Student: What is the target, and how does the starting design sit on it?

Tutor: The target is the small subunit of phosphomevalonate dehydratase. Every structure and binding outcome here is computed rather than measured.

Target: MIECRNISKGKAEGELIVSDEAISFLGGVDPETGVVIDPNHELKGQSIKDKILFIPGGKGSTVGSYVIFQMMKNNTAPKAIICLKAEPIIATGAIMSDIPMVDSPSSVEELVNGQMVEVDSDNGKIEIL

Starting binder: NNSGDEITPEELEALRQVAIVLIAVIEHLRNKGRDPSLMIKRLGEVDSIAKGGTASYVKGFIEDLVKEFEAIGDARVARYADVFKFHLRDVLN

In silico complex, binder last:
């Protein structure tokens, strides 16, 4: 069990998709499909739809929060988001979209690509399933 | 330090996120047949504060928005106040 900090309320379980590179939601993700389209991002061509997304943090345009909101409306958003440090744009998007979000995990070695996890933001916990 | 009470880039970004939330709330209220006038007024105030406000006023403004969102009697709007609480906790402290 990994301790973490609540950013956006909720609980979700699913398959981790992991990157050491921050995602720019505006221009880097297609909100209609959830596919990473940034040609320079290691996840290019992969979908974050219905995954537990683990990335270092957010960066990019102010309207990235609205892109996340569009993804929720399109049913292409991740199920939950784990960051090392929450950034305003991603945090705003996650909260507006009812996407559970946490940051500051107490351990990251177990958070590997493809691992099934449960993110419980309300209790500040990530469980390996 | 001698620096004035100028809005920092972080505070300006928080105001921009507040504006995005207000736009979403205005749309939500219209869809429910409720009067969005107060939220439209608050959106205009964000623009004014961003252009000529002070850092201390930004925090107070967002604190007031939390109270207003929680008092409006709509669960979705009350949830959106969590955005403001994040900014107050993590960005504007």
């Amino acid at each position: 069990m990994i301790e973490c900090r609540n950013i956006s309320k909720g609980k979700a379980e699913g398959e981790l998709i992991v990157s050491d590179e921050a995602i720019s939601f505006l221009g880097g993700v297609d909100p209609e499909t959830g596919v990473v389209i940034d040609p320079n991002h290691e996840l290019k061509g992969q979908s974050i739809k219905d995954k537990i997304l683990f990335i270092p943090g957010g960066k990019g345009s102010t309207v990235g929060s609205y892109v996340i909101f569009q993804m929720m409306k399109n049913n292409t958003a991740p199920k939950a988001i784990i960051c090392l440090k929450a950034e305003p744009i991603i945090a705003t998007g996650a909260i507006m979209s009812d996407i559970p979000m946490v940051d500051s995990p107490s351990s990251v070695e177990e958070l590997v690509n493809g691992q099934m996890v449960e993110v419980d933001s309300d209790n500040g916990k990530i469980e390996i399933l | 330090n001698n620096s004035g009470d100028e809005i920092t880039p972080e505070e300006l970004e928080a105001l921009r996120q507040v504006a995005i939330v207000l736009i979403a709330v205005i749309e939500h209220l219209r869809n429910k047949g409720r009067d969005p006038s107060l939220m439209i007024k608050r959106l205009g105030e964000v623009d004014s504060i961003a252009k000529g406000g002070t850092a201390s006023y930004v925090k107070g403004f967002i604190e007031d928005l939390v109270k207003e969102f929680e008092a409006i009697g709509d669960a979705r709007v009350a949830r959106y106040a969590d955005v403001f609480k994040f900014h107050l906790r993590d960005v504007l402290n």

The binder's helix 1 brings E13, R16, Q17, I20 and V21 to a helical surface that includes the target's T62, T92 and M96. Helix 4 lays Y80, V83, F86 and H87 along the target's helix from P88 to M96, while R76, R79, D82 and D90 form salt bridges at the edges. Each trial mutates the template, meaning the best design so far.

Student: Trial 1 changes R to Y at position 76, R to D at 79 and Y to V at 80. Is weaker binding predicted?

Tutor: Yes, far weaker binding is predicted, with no reliable pose. Both arginines pair with the target's D98 in the template, and Y80 rests on its M96. Putting an acid near D98 and shrinking the cover over M96 could both hurt, but their effects cannot be separated.

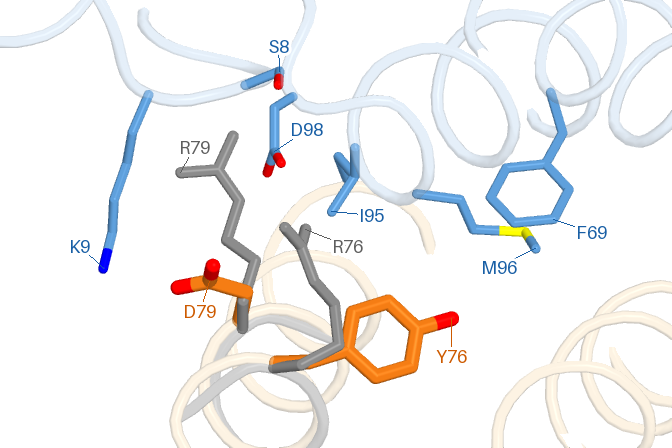
Binder mutations R to D at 79 and R to Y at 76, overlaid on the earlier pose near target K9 and D98, with old side chains gray, new ones orange and target residues blue. In every panel, a dashed line is a polar contact in that particular model; a bond that most other predictions lack is treated as absent in the text.

Student: How would trial 2, A to V at position 24, change engagement with the target?

Tutor: It is predicted to strengthen engagement, and becomes the template. On helix 1, alanine only grazes the target's M96, whereas valine reaches Y66, F69 and M96, probably filling a hydrophobic gap. The binder's Y80 also gains a hydrogen bond to the M96 backbone.

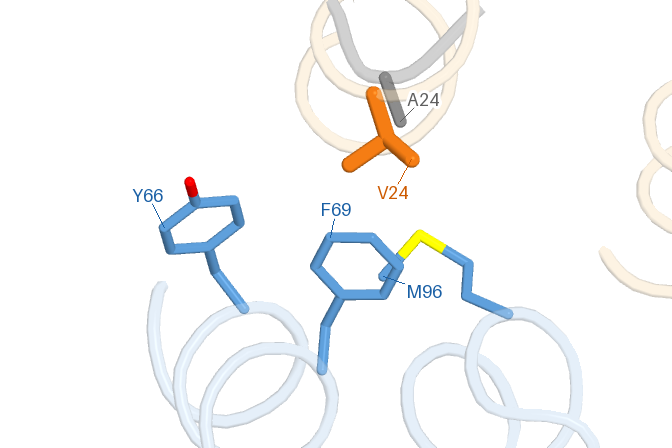
A to V at binder position 24, with target Y66, F69 and M96.

Student: Is trial 3 an upgrade, with V to F at position 21, V to T at 83 and V to A at 91?

Tutor: No, a large predicted downgrade, without a trustworthy pose. The template's V21 meets the target's M96, V83 meets T92 and I95, and V91 hardly reaches P88. Phenylalanine may crowd the interface, or threonine may bury a hydroxyl where a methyl fits better.

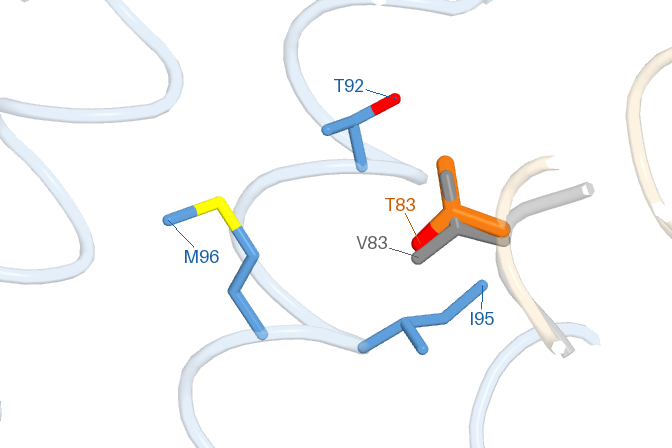
V to T at binder position 83, with target T92, I95 and M96.

Student: Trial 4 has V to Y at position 21, Y to W at 80 and F to T at 86. Is it expected to bind less well?

Tutor: Yes, much weaker binding is expected, and its placement is uncertain. Two residues touching the target's M96 grow together. Meanwhile, threonine seems too small to replace the ring of F86, which spans the target's I7, A86, E87, P88 and A91.

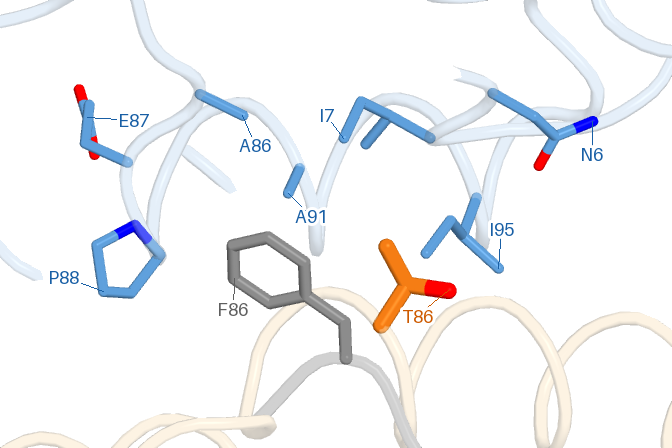
F to T at binder position 86, overlaid on the earlier pose near target I7, P88 and A91.

Student: What does trial 5 do to engagement, with Q to M at position 17, V to A at 21 and R to D at 76?

Tutor: It greatly weakens predicted engagement. Methionine still packs, but cannot make glutamine's hydrogen bonds to the target's S65 and T62 backbone. Alanine nearly loses the target's M96, and aspartate gives up the salt bridge to D98. The binder's E13 and R16 also lose contacts with the target's T62, so the damage is widespread.

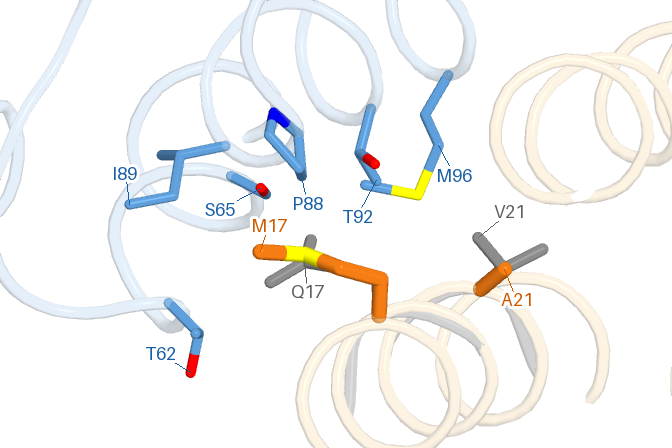
Q to M at binder position 17 and V to A at 21, with target T62, S65 and M96.

Student: Is trial 6, V to Y at position 83, an upgrade?

Tutor: No, a severe predicted downgrade, with no dependable pose. This mutation stands alone, so the loss belongs to it. Valine sits against the target's T92 and I95, and I infer that there is no room for a large ring between the helices.

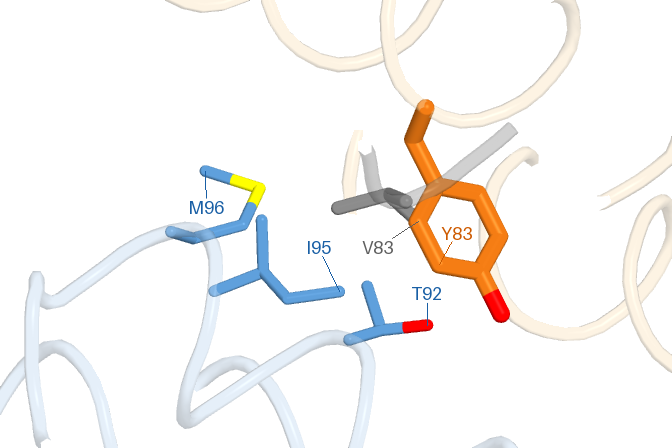
V to Y at binder position 83, with target T92, I95 and M96.

Student: Is weaker binding expected from trial 7, V to K at position 24?

Tutor: Yes, weaker binding is predicted. Lysine keeps the target's F69 and M96 but loses Y66, and the binder's Y80 and D82 lose a hydrogen bond and a salt bridge, respectively. This hydrophobic patch apparently prefers valine to either a tiny side chain or a long, charged one.

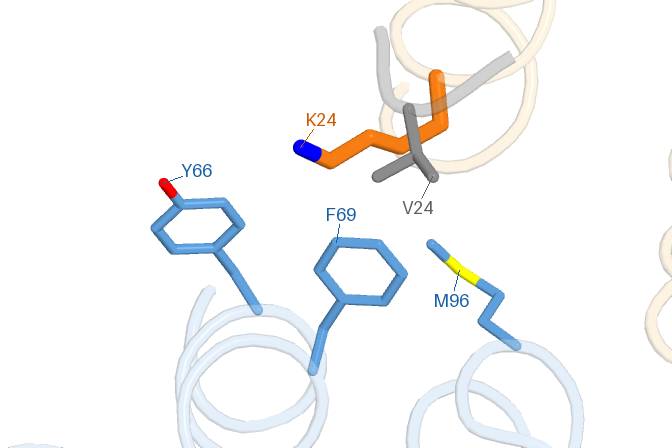
V to K at binder position 24, with target Y66, F69 and M96.

Student: How would trial 8 change engagement, with R to Y at position 76, V to Y at 83 and H to K at 87?

Tutor: Predicted engagement falls sharply, leaving no credible pose. The mutations replace residues contacting the target's D98, T92, I95 and P88. Tyrosine at 83 is enough for such a loss by itself, so we learn little about the others.

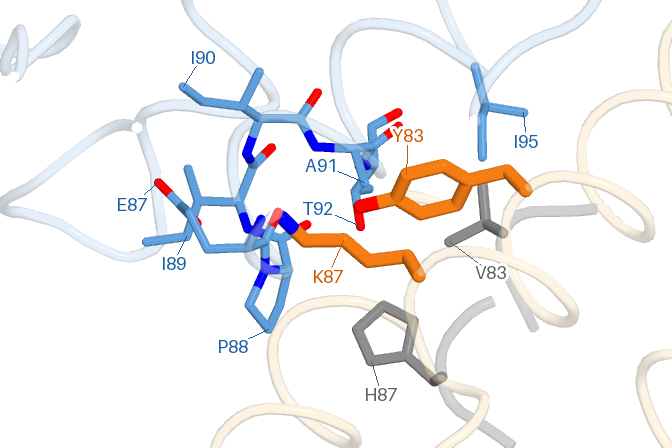
V to Y at binder position 83 and H to K at 87, overlaid on the earlier pose near target P88, T92 and I95.

Student: Is trial 9 an upgrade, with F to L at position 61, D to Q at 82 and H to F at 87?

Tutor: Yes, a predicted upgrade, and all three carry forward. Glutamine trades aspartate's salt bridge with the target's K9 for packing and a backbone hydrogen bond there, while keeping I95. Phenylalanine, like histidine, lies on the target's P88, and its nonpolar face may suit proline better. Position 61, on helix 3, makes no lasting target contact. The binder's E10 gains the target's P88, while R76 loses its salt bridge. No single mutation can take the credit.

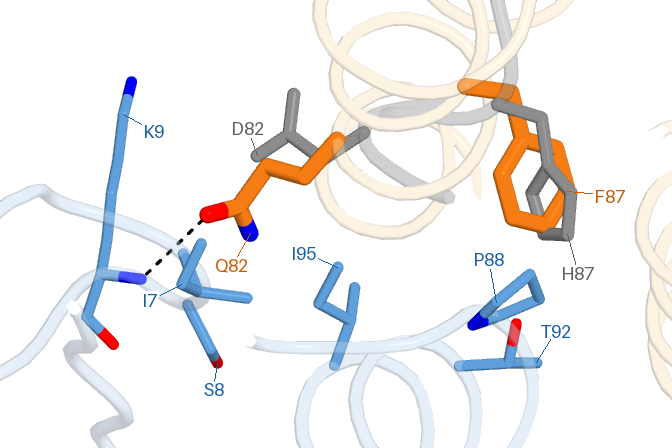
D to Q at binder position 82 and H to F at 87, with target K9, P88 and I95.

Student: Trial 10 has E to L at position 10, Q to Y at 17 and R to E at 89. Is it predicted to bind less well?

Tutor: No, comparable binding is expected, and the template stays. Tyrosine keeps glutamine's packing without its hydrogen bonds, and leucine loses the target's P88. Glutamate at 89 drops a hydrogen bond to the target's N6 backbone, but also removes a positive charge near its R5, which may offset the losses.

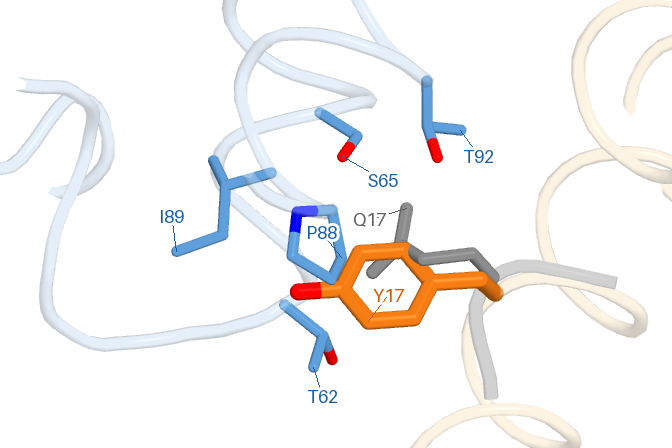
Q to Y at binder position 17, with target T62, S65, I89 and T92.

Student: How does engagement change in trial 11, with V to A at position 58, E to K at 63 and K to R at 85?

Tutor: It strengthens in the prediction, making this the new template. Positions 58 and 63 are on helix 3 and 85 is on helix 4. None holds a target contact before or after, so contacts do not explain the gain. An effect on the binder's own fold is possible.

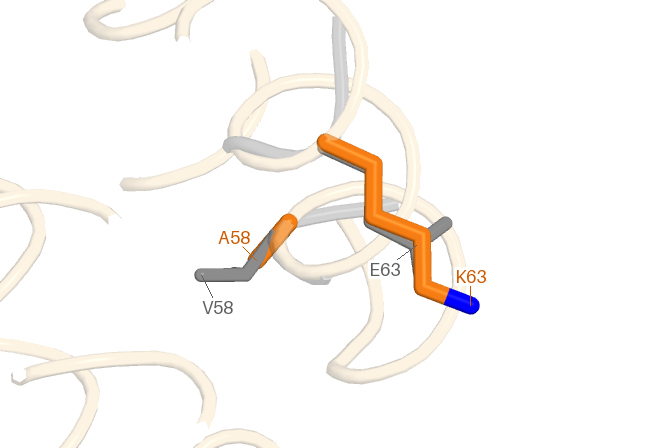
V to A at binder position 58 and E to K at 63, with no target residue close enough to draw.

Student: Is trial 12 an upgrade, with R to M at position 16, F to E at 87 and R to M at 89?

Tutor: No, a large predicted downgrade. Methionine at 16 keeps the target's T62, while methionine at 89 loses the N6 hydrogen bond. Glutamate leaves the target's P88 and only brushes T92. A charge replacing that nonpolar contact is a plausible cause, though it is not isolated.

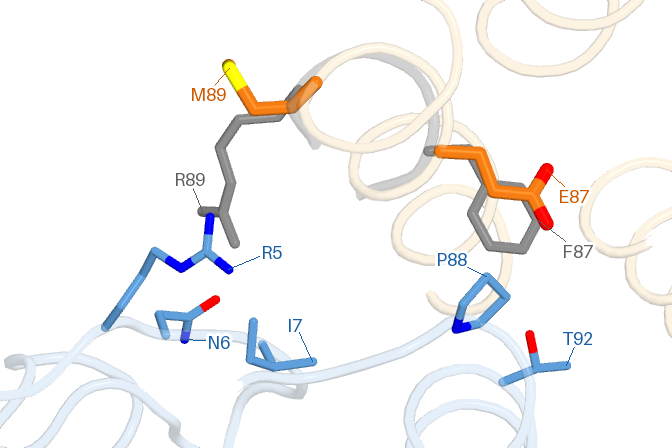
F to E at binder position 87 and R to M at 89, with target R5, N6, P88 and T92.

Student: Is weaker binding predicted for trial 13, with R to K at position 16, R to E at 79 and Q to R at 82?

Tutor: Yes, it is expected to be weaker. Lysine still touches the target's T62. The salt bridges rearrange: position 79 switches from the target's D98 to K9, while the new arginine at 82 takes D98 but sits near K9's like charge. The binder's I20 and Y80 also lose contacts with the target's M96, which new charge pairs apparently cannot make up for.

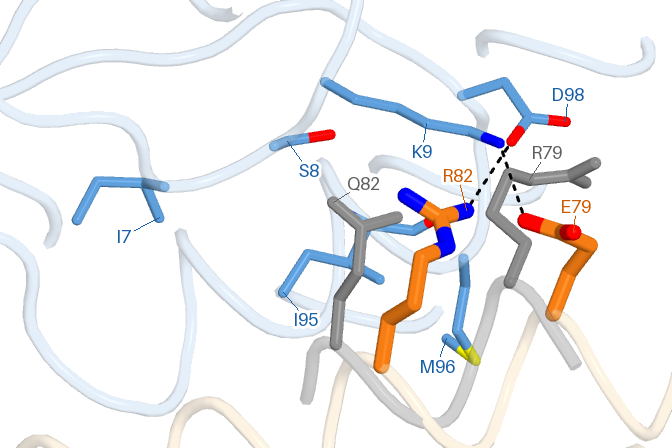
Q to R at binder position 82 and R to E at 79, with target K9, I95 and D98.

Student: How would trial 14 affect engagement, with E to M at position 10, R to A at 79 and R to M at 89?

Tutor: It weakens modelled engagement. Position 10 keeps the target's P88, but alanine cannot reach D98, and position 89 loses its bond to N6. The binder's Q82 also lets go of the target's K9. Losing R79 may loosen this edge, although the other mutations could contribute.

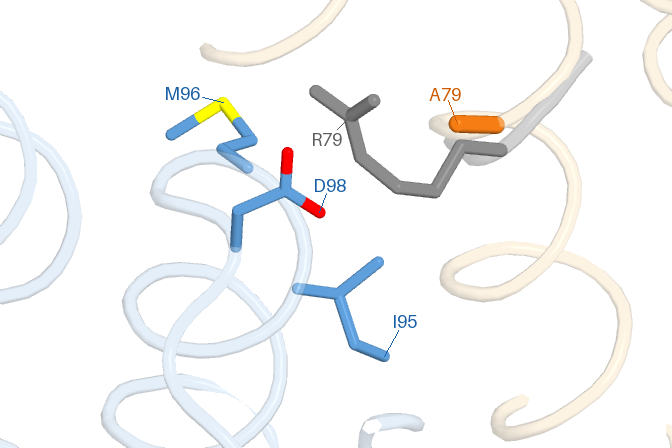
R to A at binder position 79, with target I95, M96 and D98.

Student: Is trial 15, F to L at position 87, an upgrade?

Tutor: No, more of a predicted sidegrade, so phenylalanine stays. Leucine covers the target's P88 too, and the binder's F86 joins that contact. An aliphatic side chain seems to serve as well as a ring here.

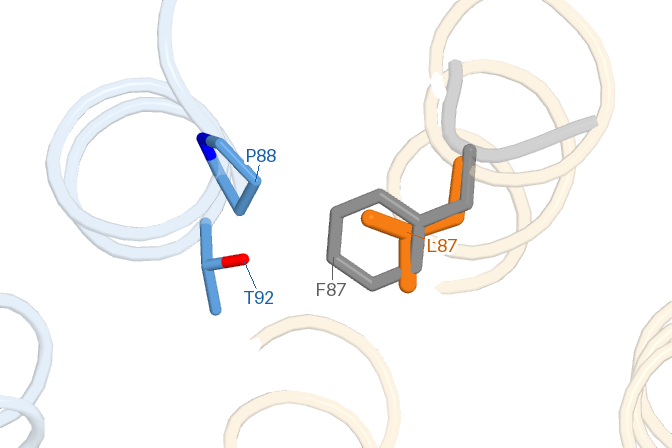
F to L at binder position 87, with target P88 and T92.

Student: Trial 16 has I to S at position 20, Q to W at 82 and F to M at 86. Is it expected to bind less well?

Tutor: Yes, far weaker binding is predicted, with no convincing pose. Serine is probably too small and polar to replace isoleucine against the target's T62 and M96. Tryptophan may crowd the target's K9, and methionine lacks the broad ring that covers I7 and A91. Any of these could be responsible.

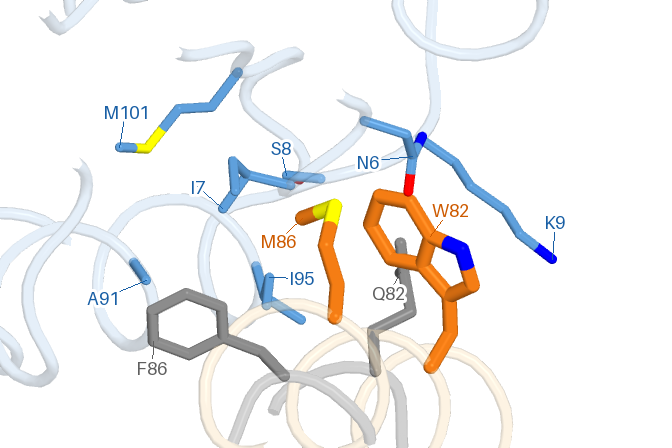
F to M at binder position 86 and Q to W at 82, overlaid on the earlier pose near target I7, K9 and A91.

Student: How would trial 17 change engagement, with Y to W at position 80, F to M at 87 and D to Q at 90?

Tutor: It is predicted to weaken engagement. Tryptophan keeps the backbone hydrogen bond to the target's M96 and adds F69, but the binder's I20 loses M96. Methionine stays on the target's P88, and glutamine turns the salt bridge with R5 into a hydrogen bond. These losses may outweigh the added packing.

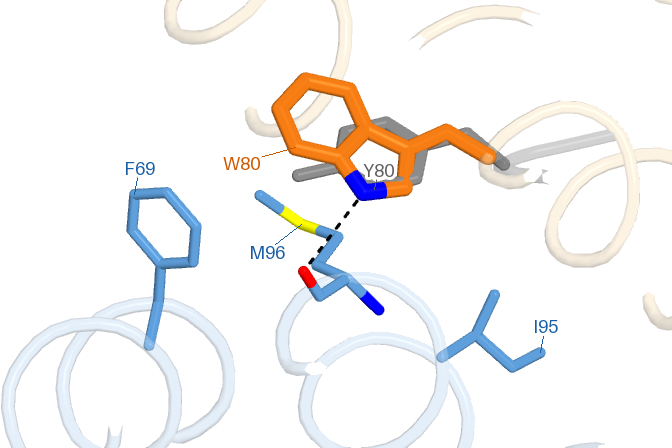
Y to W at binder position 80, with target F69, I95 and M96.

Student: Is trial 18, R to F at position 16, an upgrade?

Tutor: No, a sidegrade in the prediction, so arginine stays. Both residues lie against the target's T62, suggesting that this contact does not depend on charge.

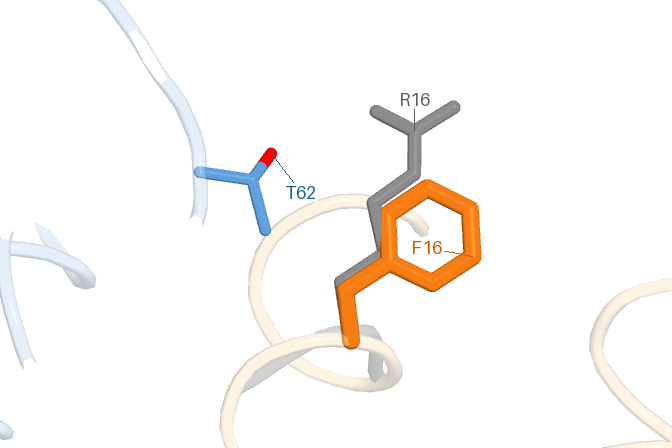
R to F at binder position 16, with target T62.

Student: Which design is best overall?

Tutor: The one from trial 11, which also carries the mutations of trials 2 and 9. It is predicted to bind far better than the start, with a confidently modelled interface.

Final binder: NNSGDEITPEELEALRQVAIVLIVVIEHLRNKGRDPSLMIKRLGEVDSIAKGGTASYAKGLIKDLVKEFEAIGDARVARYAQVFRFFLRDVLN

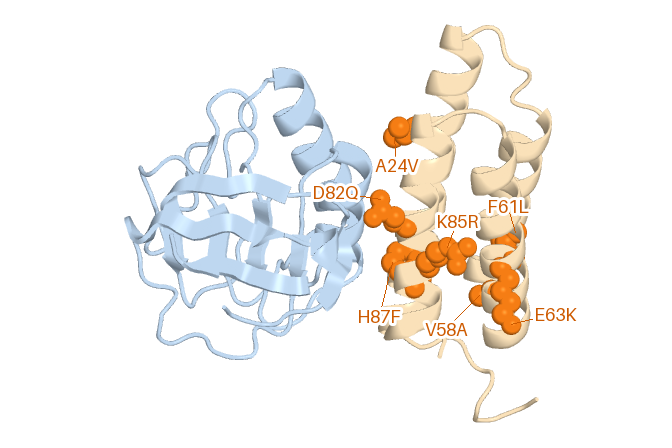
The final complex, with the target pale blue, the binder pale orange and side chains that differ from the start as orange spheres.

Student: What does this target want from a binder?

Tutor: The predictions favor close hydrophobic packing from helices 1 and 4. Single mutations give the clearest evidence: valine at 24 against the target's Y66, F69 and M96, a compact residue at 83 against T92 and I95, and phenylalanine or leucine at 87 over P88. Position 16 tolerates either arginine or phenylalanine.

Less directly, they favor keeping the binder's I20, V21 and Y80 around the target's M96, and the ring of F86 over its I7 and A91. At the polar edges, the favored design pairs binder R79 with target D98, Q82 with the K9 backbone and D90 with R5. Binder Q17 hydrogen bonds to the target's T62 and S65, though tyrosine is tolerated there in one combination.

The predictions argue against tyrosine at 83 and lysine at 24 and, more tentatively, against resizing V21, putting a charge at 87 or giving up R79.